# Nanobody design against a bdelloid TLDc domain-containing protein

The target was a TLDc domain-containing protein from Bdelloidea.

Target sequence: MTIIKSAKKFIFGGCTSVSWSLDCGPKKDTQVFLFTLTNPHNIPPTKYPINPAKTLNAVYHFYAHGPNFGDNADIYVTTNSNKTDQFPRSFTKFPISYMDTTGQGDKTFTGERDFTTCDIEVFKLAN

Starting nanobody, numbered sequentially along the chain: QVQLQESGGGLVQAGGSLRLSCAASGRSSFIYRMAWFRQTPGKEREFVAAINVYTDRTLYADSVKGRLTISRGNAKNTVSLQMNVLKPDDTAVYYCAAESMRTPEEYAYWGQGTQVTVSS

Modelled complex:
Amino acid sequence: MTIIKSAKKFIFGGCTSVSWSLDCGPKKDTQVFLFTLTNPHNIPPTKYPINPAKTLNAVYHFYAHGPNFGDNADIYVTTNSNKTDQFPRSFTKFPISYMDTTGQGDKTFTGERDFTTCDIEVFKLAN
Amino acid sequence: QVQLQESGGGLVQAGGSLRLSCAASGRSSFIYRMAWFRQTPGKEREFVAAINVYTDRTLYADSVKGRLTISRGNAKNTVSLQMNVLKPDDTAVYYCAAESMRTPEEYAYWGQGTQVTVSS
């Protein structure tokens, strides 16, 4: 499970069954979902499941990059996403591979298409 | 692999305008950020402007704010640099650079550069 907190304090992420690796490229996952816990739209916590037709590109493993979900990319987080400059380095093109069940499009996670992160936590699910 | 090709450089008089263009080709579908840098002889290459090609968010060096404008071009994977009120100090080789979601480097791809010369 990957939990992302934006600089504006919105909390969202993704839960994948695929362990993160240095083997760069797309990874298949049929059980992955994105989620919002807090968001700018006053919508209760929501899961955004993978589109069953797009499971081959559910997550991307990029060498030396942060967590990435979807094909080119529903959520893209860089290794330097916590820099406080005028040019946020993380962004979302949601929905691409994941289903937008609330209709907020690329504003779903933070209210904007790009964002700065202040915390990223990655949890390995217990067997 | 990505190739970047600049165009639109040349000689212009001070106070004039010039429009540079950069086109990305090859495996360019993962390019998300494009930028312009410039270099004068004897100096380090300096940042000029950048754009996120998905969000249109831009960033400018302080030395060029209000005079230079980066934008997406009409063609896919193309960016432009509109240069207005040019000064002799803007004389440099201008390089297009790109950042890919597929590489670890911030700017992994570079063009060969285009000369801009501003005469007084």

All structures and binding outcomes described here were computed predictions, and none came from an experiment.

## CDR2 and the surface around target Phe87

The first step changed the nanobody's Ala50 to Glu and Thr55 to Asn, and computed binding went down sharply. In the starting design, Ala50 lay against target Phe87, while Thr55 hydrogen-bonded to target Arg113 and Asp114. The variant could not be placed reliably, but a carboxylate beside an aromatic ring or disturbed hydrogen bonding could have been responsible. The starting design remained the reference, the best design so far and the basis for the next step.

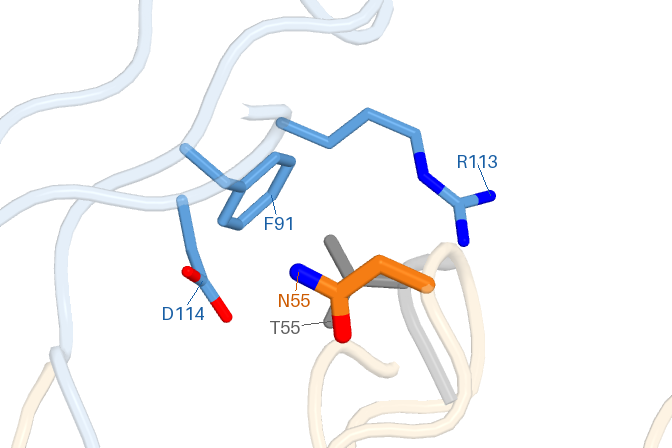
Thr55 to Asn, overlaid on the reference pose near target Phe91, Arg113 and Asp114, with the old side chain gray, the new one orange and target residues blue. Only one of the repeated predictions is pictured each time, with dashes for its possible hydrogen bonds; some don't hold up in repeat predictions, and the text doesn't count them.

With Tyr54 to Val and Asp56 to Gly, predicted affinity was higher, and this variant became the reference. Val54 gave up the tyrosine's hydrogen bond to target Asn72 but kept its contacts with target Phe91, Lys93 and Arg113. Position 56 had no stable contact in either form, and the nanobody's Arg72 came near the similarly charged target Arg113. These contacts did not explain the gain.

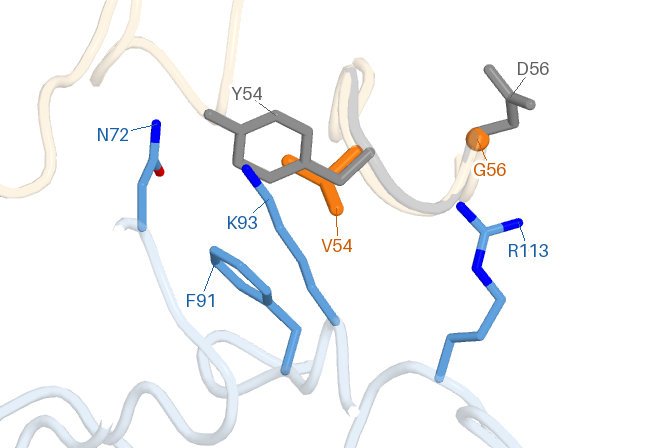
Tyr54 to Val and Asp56 to Gly, with target Asn72, Phe91, Lys93 and Arg113.

Asn52 to Thr, Arg57 to Leu, Thr58 to Ser and Leu59 to Glu were together predicted to be very damaging and were dropped. Arg57 and Leu59 had both rested on target Phe87, which Asn52 and Thr58 only grazed, and Arg57 had formed salt bridges with target Glu112 and Asp114. No dependable complex emerged. Removing a positive charge and adding a negative one may have suited this aromatic and acidic patch poorly.

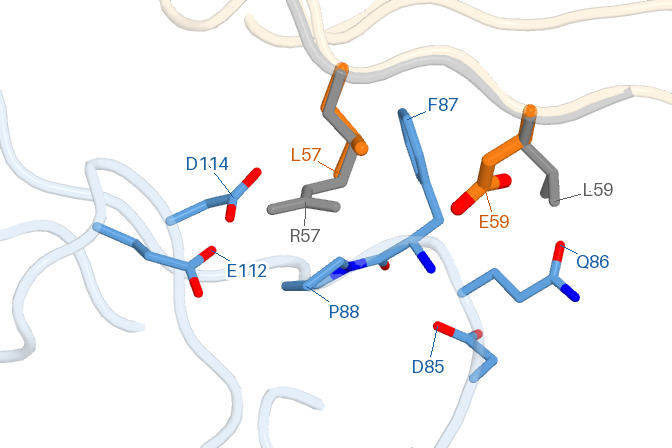
Arg57 to Leu and Leu59 to Glu, overlaid on the reference pose beside target Phe87, Pro88, Glu112 and Asp114.

## The loops facing target Asp71, Arg89 and Phe91

The next step combined Ser29 to Arg and Arg33 to Ile in CDR1, Val54 to Phe in CDR2 and Arg102 to Glu in CDR3. Predicted binding was improved, and all four were carried forward. Arg29 kept a backbone hydrogen bond to target Asn72 and added a salt bridge to target Asp71. Ile33 still touched target Phe87 and now lay against target Arg89, without the like-charge pairing of Arg33. Phe54 contacted target Asn72, Phe91 and Lys93, while position 102 moved from target Tyr60 to Phe62. The nanobody's Phe30 also gained contact with both of those rings. Better charge matching was a plausible cause, although no substitution was tested alone.

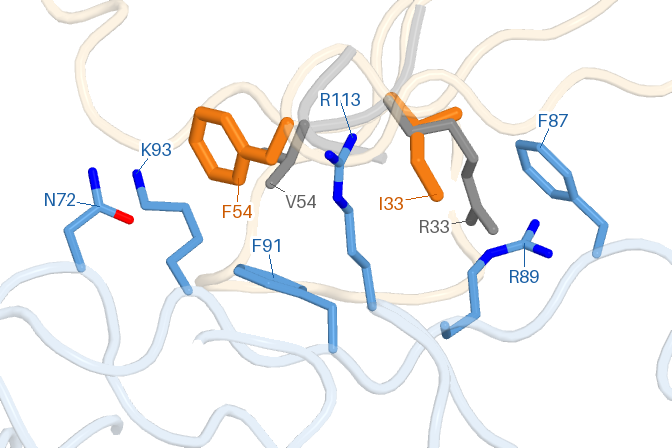
Val54 to Phe and Arg33 to Ile, with target Asn72, Phe87, Arg89, Phe91 and Lys93.

Changing Arg29 to Phe and Tyr32 to Ile made predicted affinity much lower, so the reference stood. Phe29 touched target Asn72 but could not replace the salt bridge to Asp71. Ile32 retained contact with target Tyr76 and Phe91 but no longer reached Arg89. Either loss could have contributed.

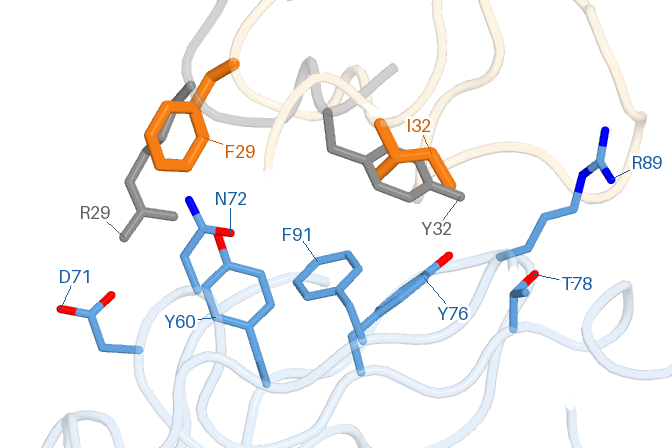
Tyr32 to Ile and Arg29 to Phe, with target Asp71, Asn72, Tyr76, Arg89 and Phe91.

After Arg29 to Leu and Glu102 to Trp, computed binding went down steeply, and neither was kept. Leu29 only brushed target Asn72, while Trp102 stayed on target Phe62 and extended to Cys24. As in the preceding step, the salt bridge to target Asp71 disappeared, along with the contact between nanobody position 32 and target Arg89. This suggested that extra hydrophobic surface was a poor replacement for them.

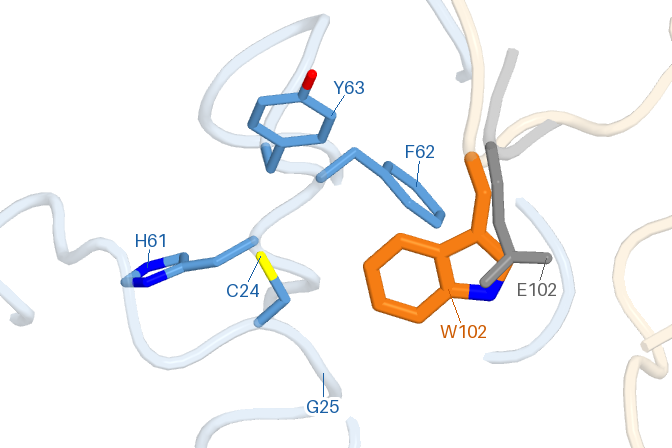
Glu102 to Trp, with target Cys24, His61, Phe62 and Tyr63.

## CDR2 and CDR3 along the target's Asn80 to Arg89 loop

Arg57 to Phe with Glu105 to Gly was predicted to be advantageous, and the pair entered the reference. Phe57 kept the arginine's packing against target Phe87, Pro88 and Asp114 without its salt bridges, which suggested that those bridges were dispensable. Glu105 had lain against target Asn80 and Arg89, whereas Gly105 made a backbone hydrogen bond to target Asn82, perhaps helped by glycine's flexibility. Elsewhere, framework Phe47 reached target Asp85 and the nanobody's Asn52 hydrogen-bonded to target Asp114, though some contacts with target Asn72, Arg89 and Lys93 were lost.

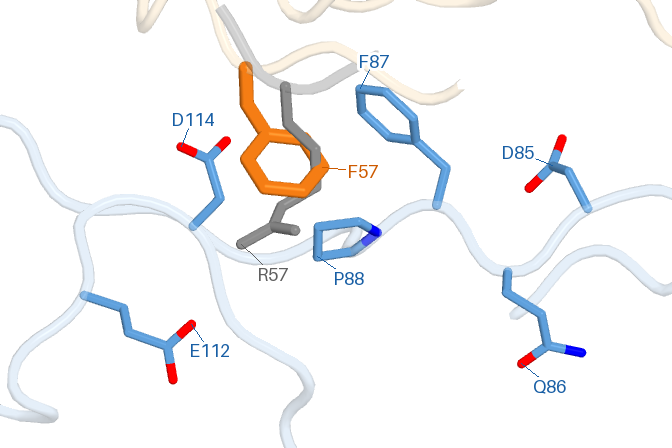
Arg57 to Phe, with target Phe87, Pro88, Glu112 and Asp114.

Tyr32 to Leu was then combined with three reversions: Ile33 to Arg, Phe57 to Arg and Gly105 to Glu. Predicted binding was greatly reduced, and the variant was set aside. Leu32 lacked the tyrosine's contact with target Tyr76 and its hydrogen bond to the backbone of target Arg89. Arg33 again placed a positive charge near that arginine, and Glu105 lost the bond to target Asn82. A restored salt bridge from Arg57 to target Asp114 apparently did not compensate.

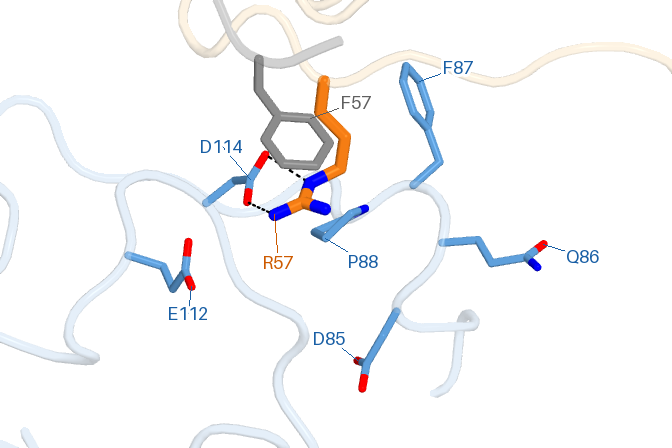
Phe57 to Arg, with target Phe87, Pro88, Glu112 and Asp114.

## Around target Tyr60, Phe62 and His65

Phe30 to Val, Glu102 to Gln, Pro104 to Arg and Tyr107 to Ile gave far lower predicted affinity and were discarded. In the reference, Phe30 covered target Tyr60 and Phe62, and Glu102 also touched the latter. Pro104 nestled against target His65, Thr78 and Asn80, while Tyr107 hydrogen-bonded to target Asp85. The variant's binding mode was uncertain, but losing two aromatic rings and replacing a compact proline with a long, charged side chain may have spoiled the fit.

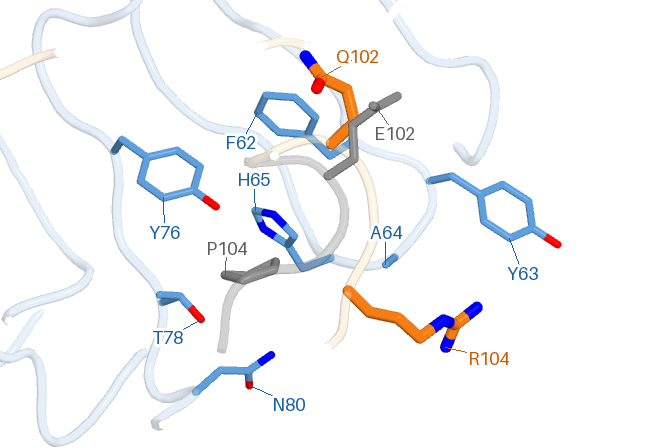
Pro104 to Arg and Glu102 to Gln, overlaid on the reference pose near target Phe62, His65, Thr78 and Asn80.

Phe30 to Tyr with Gly56 to Asp left predicted binding essentially unchanged, and the reference was retained. Tyr30 touched target Phe62 but not Tyr60, and the nanobody's Phe54 gained a backbone hydrogen bond to target Lys93. Position 56 still made no lasting contact, consistent with a minor role.

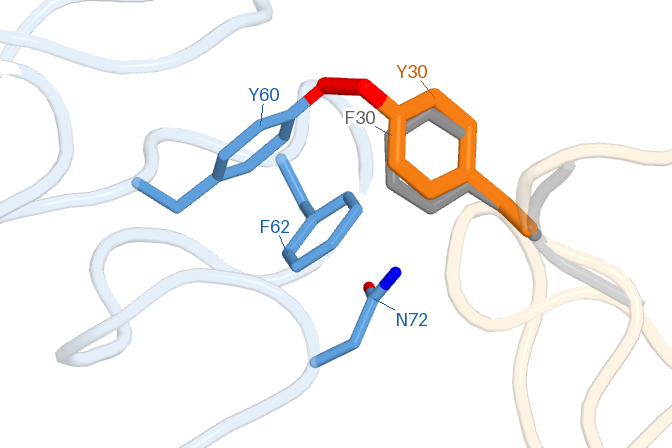
Phe30 to Tyr, with target Tyr60, Phe62 and Asn72.

Pairing Ser28 to Thr with Phe30 to Tyr was predicted to be tolerated, with no gain to displace the reference. Neither residue at position 28 engaged the target consistently, and Tyr30 this time contacted both target Tyr60 and Phe62. These two steps suggested that either aromatic ring could serve at position 30.

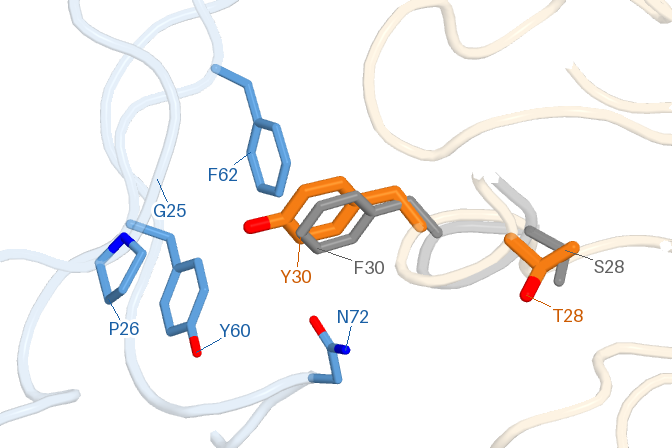
Phe30 to Tyr and Ser28 to Thr, with target Pro26, Tyr60, Phe62 and Asn72.

## Target Phe91 and the neighbouring loops

With Phe54 to Leu and Phe57 to Arg, computed binding went down, and the reference kept both phenylalanines. Leu54 still met target Phe91, and Arg57 preserved the packing at its site while forming a salt bridge to target Glu112. However, the nanobody's Phe47 lost target Asp85, and its Gly105 and Tyr107 lost target Asn82. The cost may therefore have come from a looser fit along that loop.

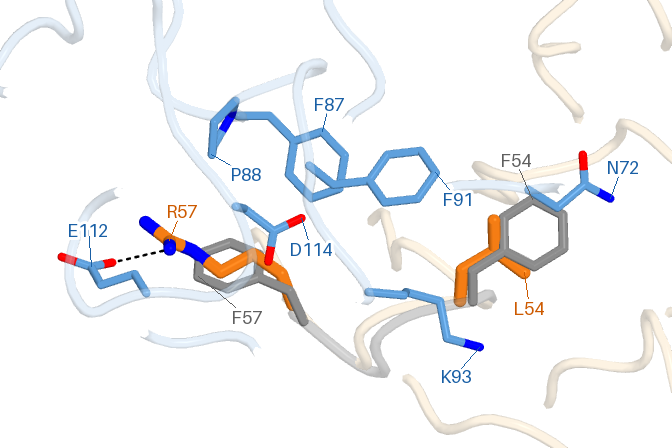
Phe57 to Arg and Phe54 to Leu, with target Phe87, Pro88, Phe91, Glu112 and Asp114.

The combination of Tyr32 to Asn, Ala50 to Val, Glu99 to Met and Tyr107 to Ile was predicted to be severely damaging and was not adopted. No trustworthy pose was obtained, so only the former contacts offered clues. The substitutions removed the Tyr32 ring from target Tyr76 and Phe91, the Glu99 charge that paired with target Arg89, and the Tyr107 hydroxyl that bonded to target Asp85. Valine also added bulk where Ala50 had met target Phe87.

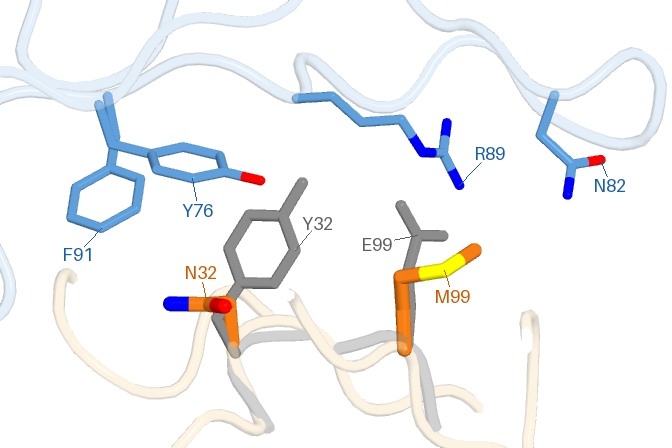
Tyr32 to Asn and Glu99 to Met, overlaid on the reference pose near target Tyr76, Asn82, Arg89 and Phe91.

Another step introduced Phe30 to Tyr, Tyr32 to Leu, Ile51 to Trp and Glu99 to Tyr. Predicted affinity was much lower, leaving the reference in place, and the complex could not be modelled with confidence. Since Tyr30 had been tolerated, the other substitutions were likelier causes. Tyr32 and Glu99 had both held target Arg89, and tryptophan may have been too large at position 51, where isoleucine had only skimmed target Phe87.

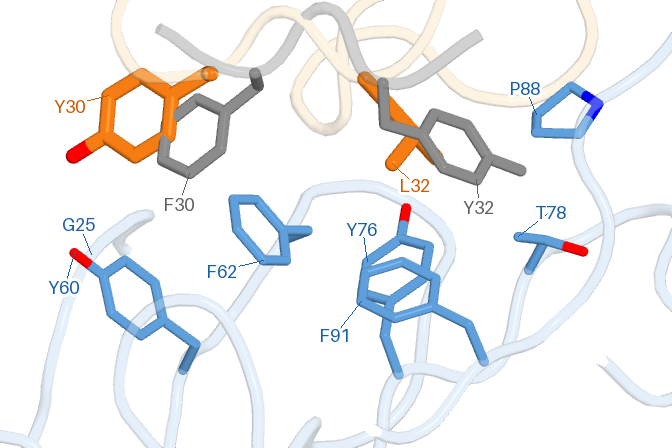
Tyr32 to Leu and Phe30 to Tyr, with target Tyr60, Phe62, Tyr76 and Phe91.

Following Thr58 to Asn, Leu59 to Trp, Pro104 to Tyr and Gly105 to Pro, predicted binding was strongly reduced, and none was kept. Thr58 had made little contact, but Leu59 had lain against target Gln86 and Phe87. Pro104 and Gly105 had made backbone hydrogen bonds to target Asn80 and Asn82, respectively. With no reliable pose, the cause stayed uncertain. Proline at 105 would restrict the backbone and remove its amide hydrogen, and the larger rings at 59 and 104 might have crowded the target.

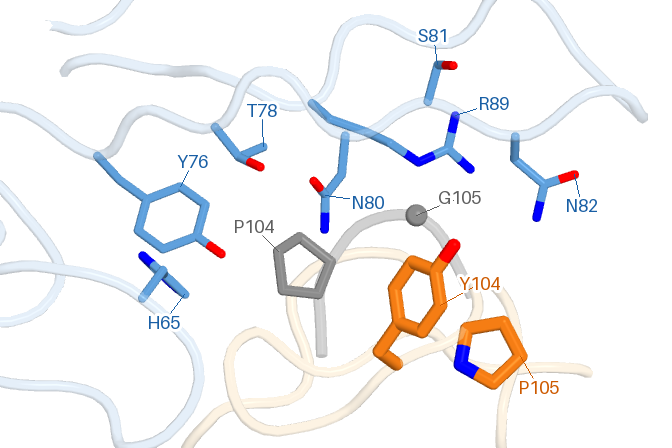
Pro104 to Tyr and Gly105 to Pro, overlaid on the reference pose near target His65, Thr78, Asn80 and Asn82.

## The whole interface

The best design was the reference established by Arg57 to Phe and Glu105 to Gly. Relative to the start, it also carried Ser29 to Arg, Arg33 to Ile, Tyr54 to Phe (by way of Val), Asp56 to Gly and Arg102 to Glu. Its predicted affinity was far higher than the starting design's, and its interface was modelled with confidence.

Final nanobody: QVQLQESGGGLVQAGGSLRLSCAASGRSRFIYIMAWFRQTPGKEREFVAAINVFTGFTLYADSVKGRLTISRGNAKNTVSLQMNVLKPDDTAVYYCAAESMETPGEYAYWGQGTQVTVSS

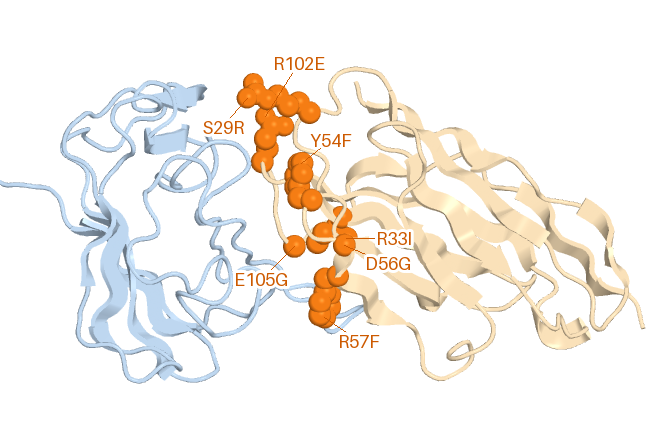
The final complex, with the target pale blue, the nanobody pale orange and side chains that differ from the start as orange spheres.

The predictions favored a largely hydrophobic surface over the target's aromatic residues. The nanobody's Ile33, small Ala50, Phe57 and Leu59 surrounded target Phe87. Its Tyr32, Phe54 and Met101 met target Phe91, and Phe or Tyr at position 30 faced target Tyr60 and Phe62.

Around this core they favored matched polar groups: Arg29 opposite target Asp71, Glu99 opposite target Arg89, Asn52 and Thr55 bonding to target Asp114, and Tyr107 bonding to target Asp85. In CDR3, Pro104 and Gly105 presented their backbone to target Asn80 and Asn82. Nanobody positions 28 and 56 appeared more permissive.

Because substitutions always came in groups, each residue's share remained an inference. Within that limit, the predictions argued against replacing the nanobody's Tyr32, trading Arg29 or Glu99 for uncharged residues, or reshaping the Pro104 and Gly105 pair. They also disfavored a positive charge beside target Arg89, and acidic or bulkier side chains at nanobody positions 50 and 59 next to target Phe87.